Designing a minibinder for antibiotic biosynthesis monooxygenase

The target is antibiotic biosynthesis monooxygenase from Micrococcaceae.

Target sequence: MILEHARFTIHPGQEQAFEDAYQRLRGTLLQAPGCRSAQLHRSAEHEGVYLLWVGWDTVAHHTDHFPETDQGKEVIATFAPFLAGADVNHFDAEPL

Starting binder: NENELVTIEDARESLALYLFFYFGFELTPELFEQVRKIVERYDPDPDSITRKQYVAVRKEVRKSMLARRAANQ

Modelled complex:
């Protein structure tokens, strides 16, 4: 079990449209093979910065399989125009 | 469909977006040029590649670009 930690910076003025797009696509993301959870959070310090946490069975489900699924193609195509930046990392889901 | 053809231009664009979206690379002319060079090694004069070839090339582009970034730190 892996947690995707995706910090997104959104183009100024597009924050609400991005949030609406996420709410519309959250179900699609959760249907992707190996996806177990999804949560989107606003940054407390920086307007237009978001943290997306996604649970995956493995890193490969996110980085290798998801881009080739219908779900992944739709999510990536919808989100990419909103993003001024992305910083993505993966962590073991089990806490120490 | 793994036998579906992908144009080389579409493949390069998709690979650059993949690096941006998944690994935070900035979409610059330099990034597109590095992607072009790696893709060219698989077929020096290609018009298109199959979907299966594209997936293999994506793995190599990811590996090469991550190694390059790590070496520059």
């Amino acid at each position: 079990m892996i947690l995707e930690h995706a910090r997104f910076t959104i183009h100024p003025g597009q924050e609400q449209a991005f949030e609406d797009a996420y709410q519309r696509l959250r179900g699609t993301l959760l249907q992707a093979p190996g996806c177990r959870s999804a949560q989107l959070h606003r940054s407390a310090e920086h307007e237009g910065v978001y943290l997306l946490w996604v649970g995956w069975d493995t890193v490969a489900h996110h980085t290798d399989h998801f881009p080739e699924t219908d779900q992944g193609k739709e999510v990536i195509a919808t989100f990419a125009p909103f993003l001024a930046g992305a910083d993505v990392n993966h962590f073991d889901a089990e806490p120490l | 469909n793994e036998n579906e053809l992908v144009t080389i231009e579409d493949a390069r664009e998709s690979l650059a977006l993949y690096l941006f979206f998944y690994f935070g690379f900035e979409l610059t002319p330099e990034l597109f040029e590095q992607v072009r060079k790696i893709v060219e090694r698989y077929d020096p004069d290609p018009d298109s590649i199959t979907r299966k070839q594209y997936v293999a090339v994506r793995k190599e582009v990811r590996k090469s670009m991550l190694a390059r970034r790590a070496a520059n730190q």

None of these binders has been made or tested; all structures and binding effects are predictions.

Would you keep a variant carrying Y22M and G24I? Prediction: drop it; binding suffers. Y22, in the binder's first helix, lies against target H62, T63, P67 and I76 and hydrogen-bonds to the H62 backbone, while loop residue G24 grazes target A86. The variant has no reliable bound structure. Methionine lacks tyrosine's ring and hydroxyl, and isoleucine restricts the loop, so either could be responsible.

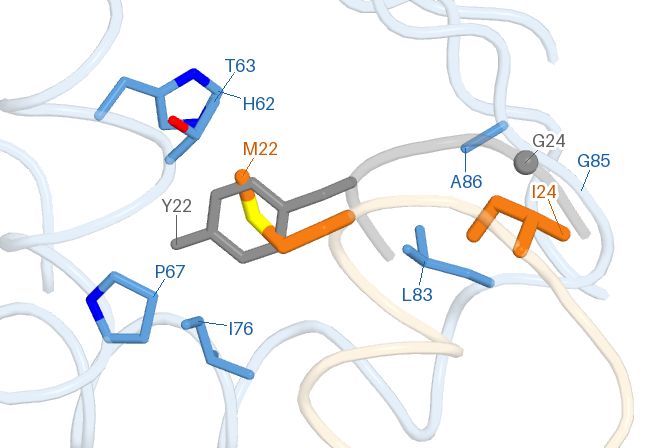
Y22M and G24I near target H62, T63, P67, I76 and A86, with old side chains gray, new ones orange and target residues blue. Here and below, any dashes link polar atoms that lie close in one sampled model; the text follows the consensus of the predictions, so the two can differ.

Is F23Y with G24L favourable or unfavourable for binding? Prediction: unfavourable. Binder F23, in the first helix, has no lasting target contact, and the variant cannot be placed with confidence. Both variants that replace G24 fare worse, hinting that the loop needs glycine, though neither isolates it.

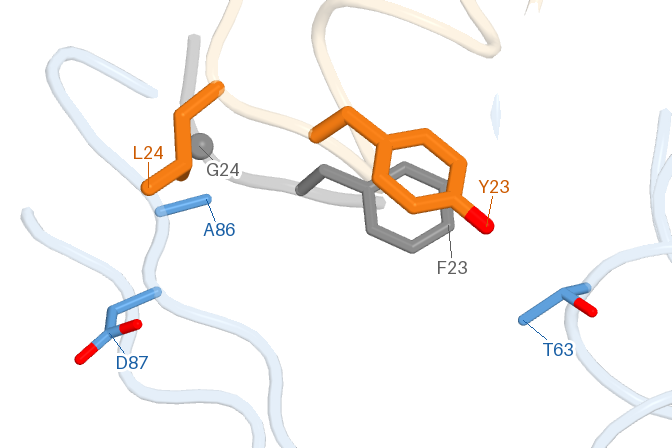
F23Y and G24L near target T63, A86 and D87.

How does R58H change affinity? Prediction: it probably lowers it. R58, in the binder's third helix, forms a salt bridge with target E68 and a hydrogen bond to the D64 backbone. The variant's placement is uncertain, but histidine, shorter and mostly uncharged, seems a poor substitute beside these acidic residues.

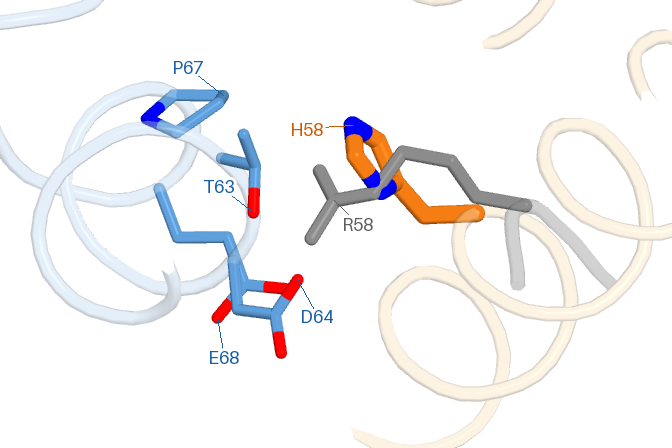
R58H near target D64 and E68.

Does Y18I with R58M disrupt association with the target? Prediction: yes, it does, and no convincing complex emerges. Y18, in the binder's first helix, rests on target P67 and hydrogen-bonds to the T63 backbone. Isoleucine cannot supply that bond, nor methionine the salt bridge to target E68; either loss could matter.

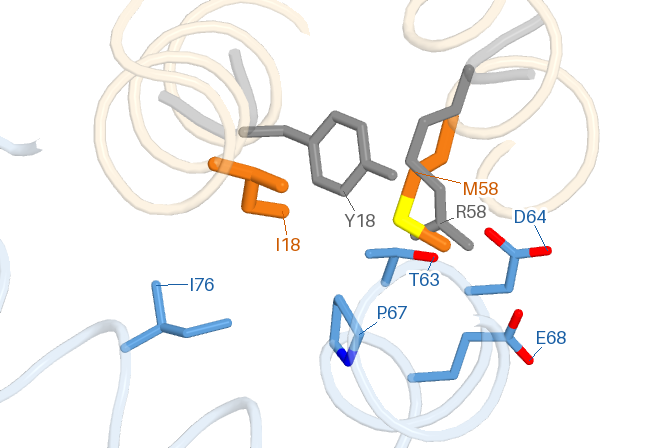
Y18I and R58M near target T63, D64, P67 and E68.

What's the verdict on F32R? Prediction: favourable, with much better binding. Neither side chain at this position in the binder's second helix holds a target contact. Elsewhere, binder L17 now meets target I76, Y22 meets F66 and F23 meets T63, while Y22 loses its hydrogen bond to H62. The effect seems indirect, perhaps a shift in how the helices settle. This variant becomes the current lead.

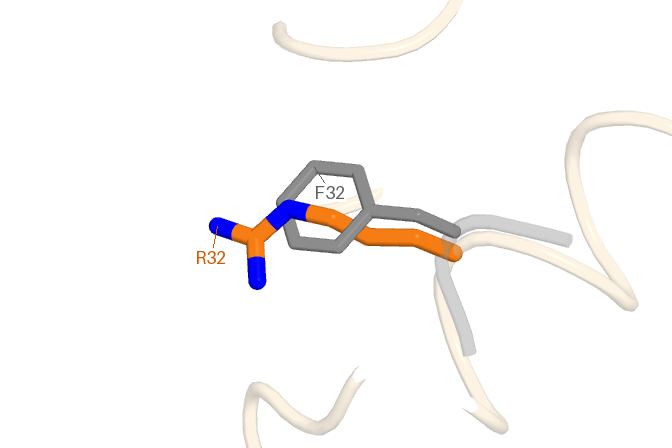
F32R, with no target residue close enough to draw.

Would you keep the F21L variant or drop it? Prediction: drop it; binding suffers badly. F21, in the binder's first helix, nestles against target I76, F79 and L83. Leucine reaches only I76, and binder L17 and Y22 lose their contacts with target I76 and F66, respectively. This hydrophobic patch appears to need a larger side chain.

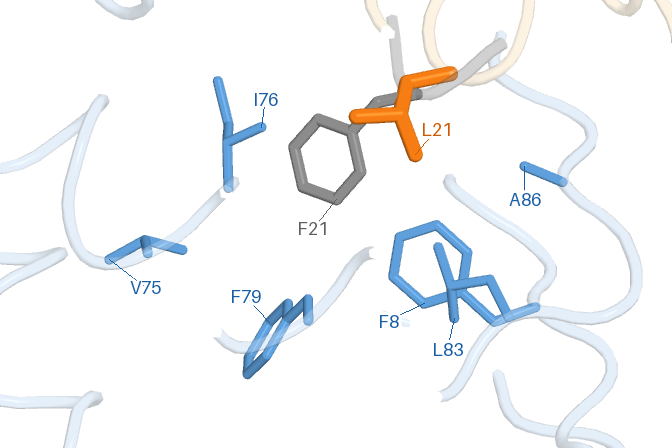
F21L near target I76, F79 and L83.

Is F23I with M65A favourable or unfavourable? Prediction: unfavourable. Isoleucine gives up the contact that binder F23 now makes with target T63, and binder R62 loses its salt bridge to target D64, though other contacts form. Position 65, in the binder's third helix, has no stable target contact either way. The two swaps' effects cannot be separated.

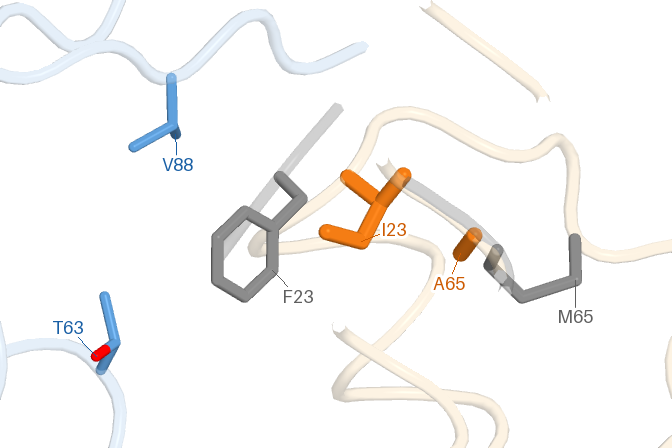
F23I and M65A near target T63 and V88.

How does F20V change affinity? Prediction: it probably raises it. In the binder's first helix, F20 touches target L83 and G85, whereas valine touches A80 and L83. Binder F21 trades target L83 for F8, L17 moves from I76 to A77, and Y22 regains its hydrogen bond to H62 as Y18 loses its own to T63. The smaller side chain may let the helix seat better. F20V joins F32R in the current lead.

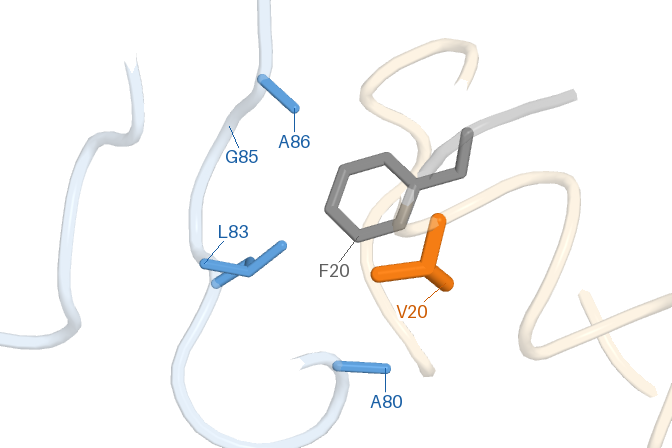
F20V near target A80, L83 and G85.

Does Y54H disrupt association? Prediction: yes, it weakens it. Y54, in the binder's third helix, only brushes target E68, and histidine makes no lasting contact. So slight a loss hardly explains the result; the smaller, more polar ring may support the binder's fold less well.

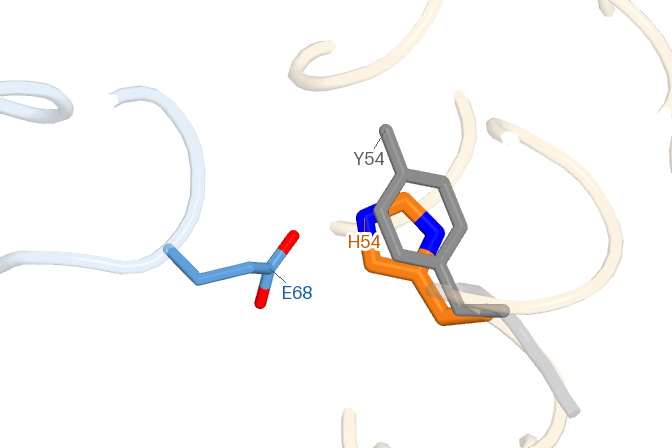
Y54H near target E68.

What's the verdict on L27T? Prediction: neutral, with binding about the same. This binder loop residue loses a glancing contact with target P81, and binder L17 leaves target A80. Binder Y18 and R51 gain hydrogen bonds to the backbone of target T63 and E68, perhaps compensating. The current lead keeps L27.

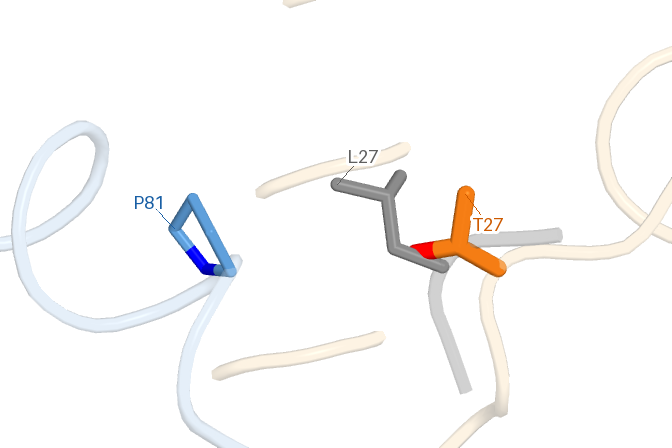
L27T near target P81.

Would you keep the R58W variant? Prediction: drop it; binding is far weaker. Binder R58 lies along target P67 and E68, with its salt bridge to E68 and hydrogen bond to D64. Tryptophan merely rests on D64, and binder V55 also loses target E68. Binder R62 recovers a salt bridge to target D64, yet that seems no replacement for a long, positive side chain at 58.

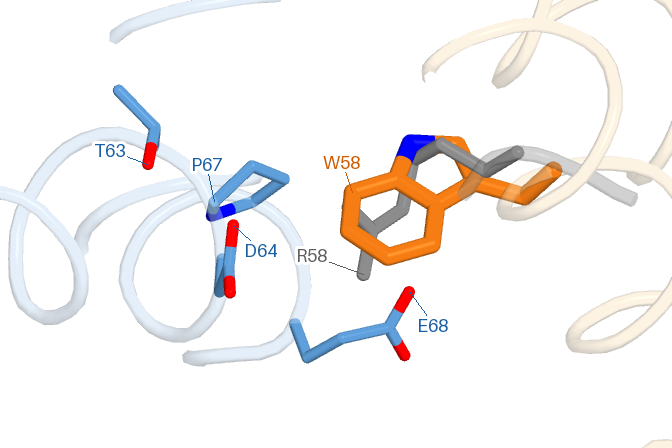
R58W near target D64, P67 and E68.

Is Y22P favourable or unfavourable? Prediction: strongly unfavourable, leaving no trustworthy bound structure. Proline removes the ring that covers target H62, T63, P67 and I76, along with the hydrogen bond to H62. It may also distort the binder's first helix.

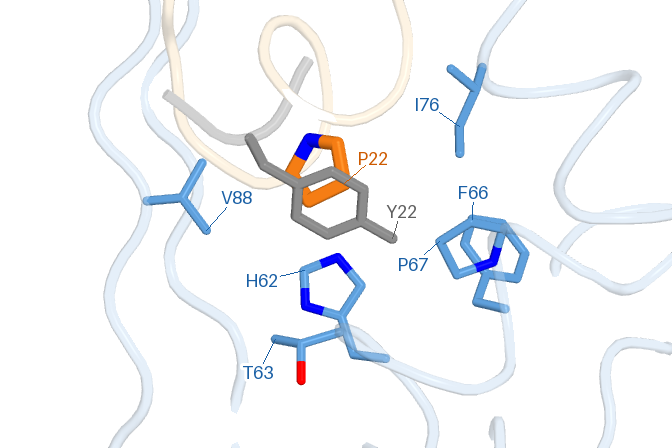
Y22P near target H62, T63, P67 and I76.

How does Y54F change affinity? Prediction: it probably leaves it unchanged. Phenylalanine skims target E68 as tyrosine does, although binder R58 loses its hydrogen bond to target D64. Taken with Y54H, this suggests that the six-membered ring matters more than the hydroxyl. The current lead retains Y54.

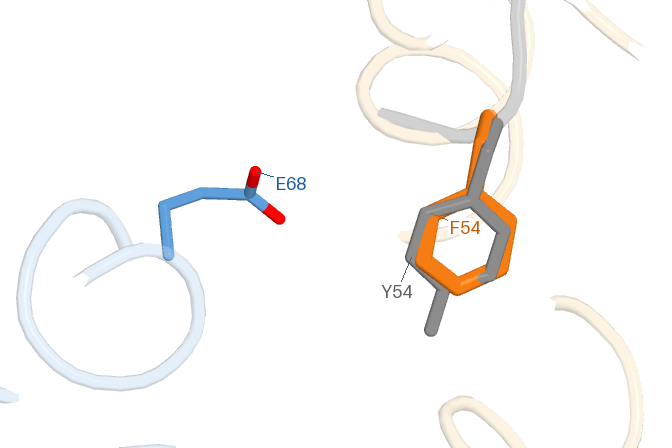
Y54F near target E68.

Does T7S disrupt association? Prediction: no, it is essentially unaffected. Neither residue in this strand of the binder engages the target, and removing a methyl group is a mild change. The swap is not carried forward.

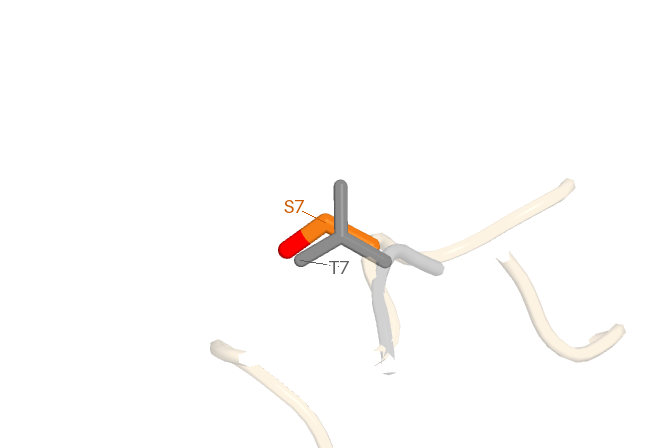
T7S, with no target residue near enough to show.

What's the verdict on F21I? Prediction: unfavourable, with much weaker binding. Binder F21 now spans target F8, I76 and F79, and with isoleucine the complex is no longer reliably modelled. As with leucine, hydrophobicity alone seems insufficient without the reach of the aromatic ring.

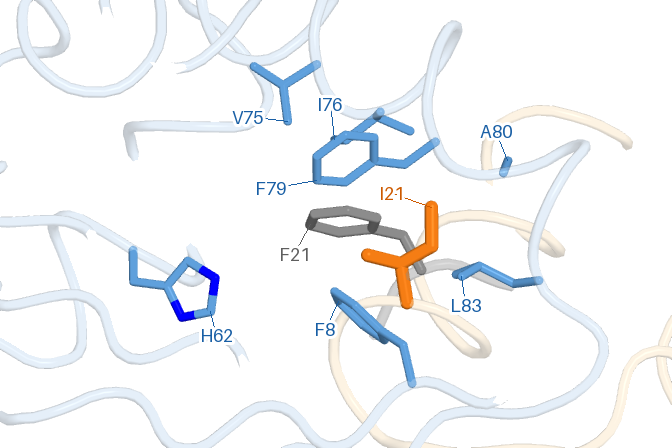
F21I near target F8, I76 and F79.

Would you keep a variant with L17K and V20Y? Prediction: drop it; binding falls sharply. In the binder's first helix, L17 sits against target A77 and A80, and V20 against A80 and L83. The variant finds no dependable placement. Lysine brings charge to a nonpolar surface and tyrosine restores bulk at 20; either or both could interfere.

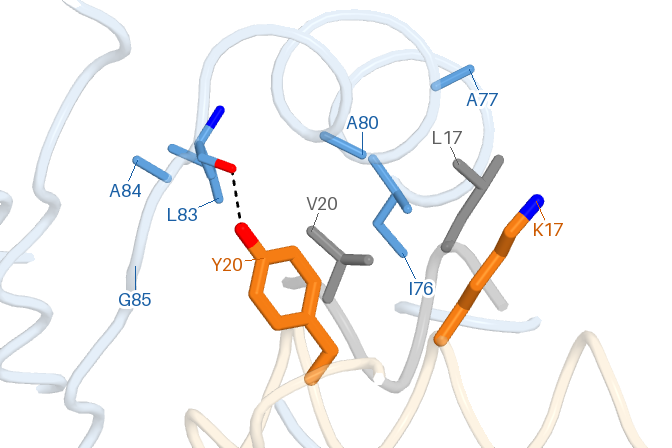
L17K and V20Y near target A77, A80 and L83.

Is S14R with V20A favourable or unfavourable? Prediction: favourable. S14, in the binder's first helix, has no persistent target contact, while arginine forms a salt bridge with target E68, despite lying near the positive K73. Alanine at 20 only grazes target A80, L83 and A86, but binder L27 gains contact with A80 and Y18 recovers its hydrogen bond to T63. The added charge, the reduced bulk or both may help, and both swaps are kept.

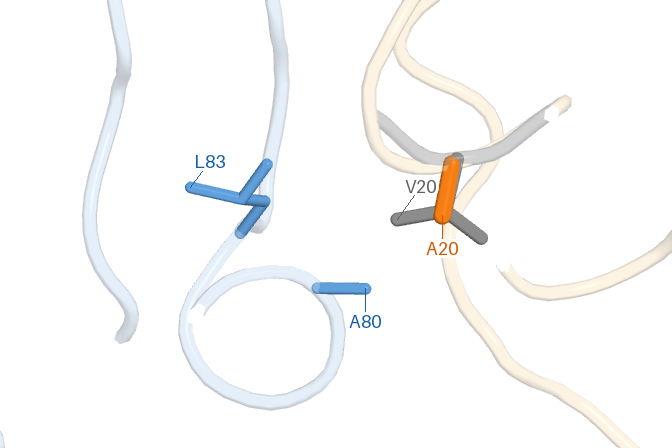
S14R and V20A, shown with target A80 and L83.

The best design combines S14R, V20A and F32R. It is predicted to bind far better than the starting binder, through a confidently modelled interface.

Final binder: NENELVTIEDARERLALYLAFYFGFELTPELREQVRKIVERYDPDPDSITRKQYVAVRKEVRKSMLARRAANQ

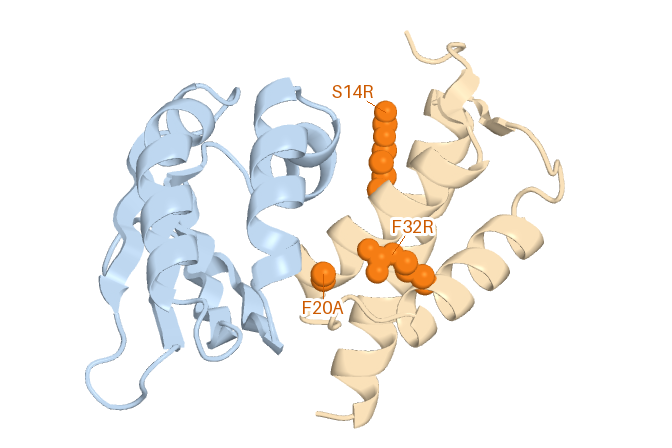
The final complex, with the target pale blue, the binder pale orange and the changed side chains as orange spheres.

For this target, the predictions favour aromatic residues on the binder's first helix: F21 against target F8, I76 and F79, and Y22 across H62, T63, P67 and I76. Binder Y18 adds a ring on target P67 and a hydrogen bond to T63, while L17 and L27 cover target A77, A80 and P81, though L27 tolerates threonine. Binder position 20 does best with a small side chain.

They also favour positive charge around target E68, supplied by binder R58, R51 and R14, with V55 lying alongside. Binder position 54 suits tyrosine or phenylalanine, and arginine at 32 is predicted to help greatly without any steady target contact.

The swaps to avoid are leucine or isoleucine at binder position 21, proline at 22, histidine at 54 and replacements for R58. Lysine at 17 and changes to Y18, F23, G24 or M65 warrant caution, although each is tried only alongside another swap.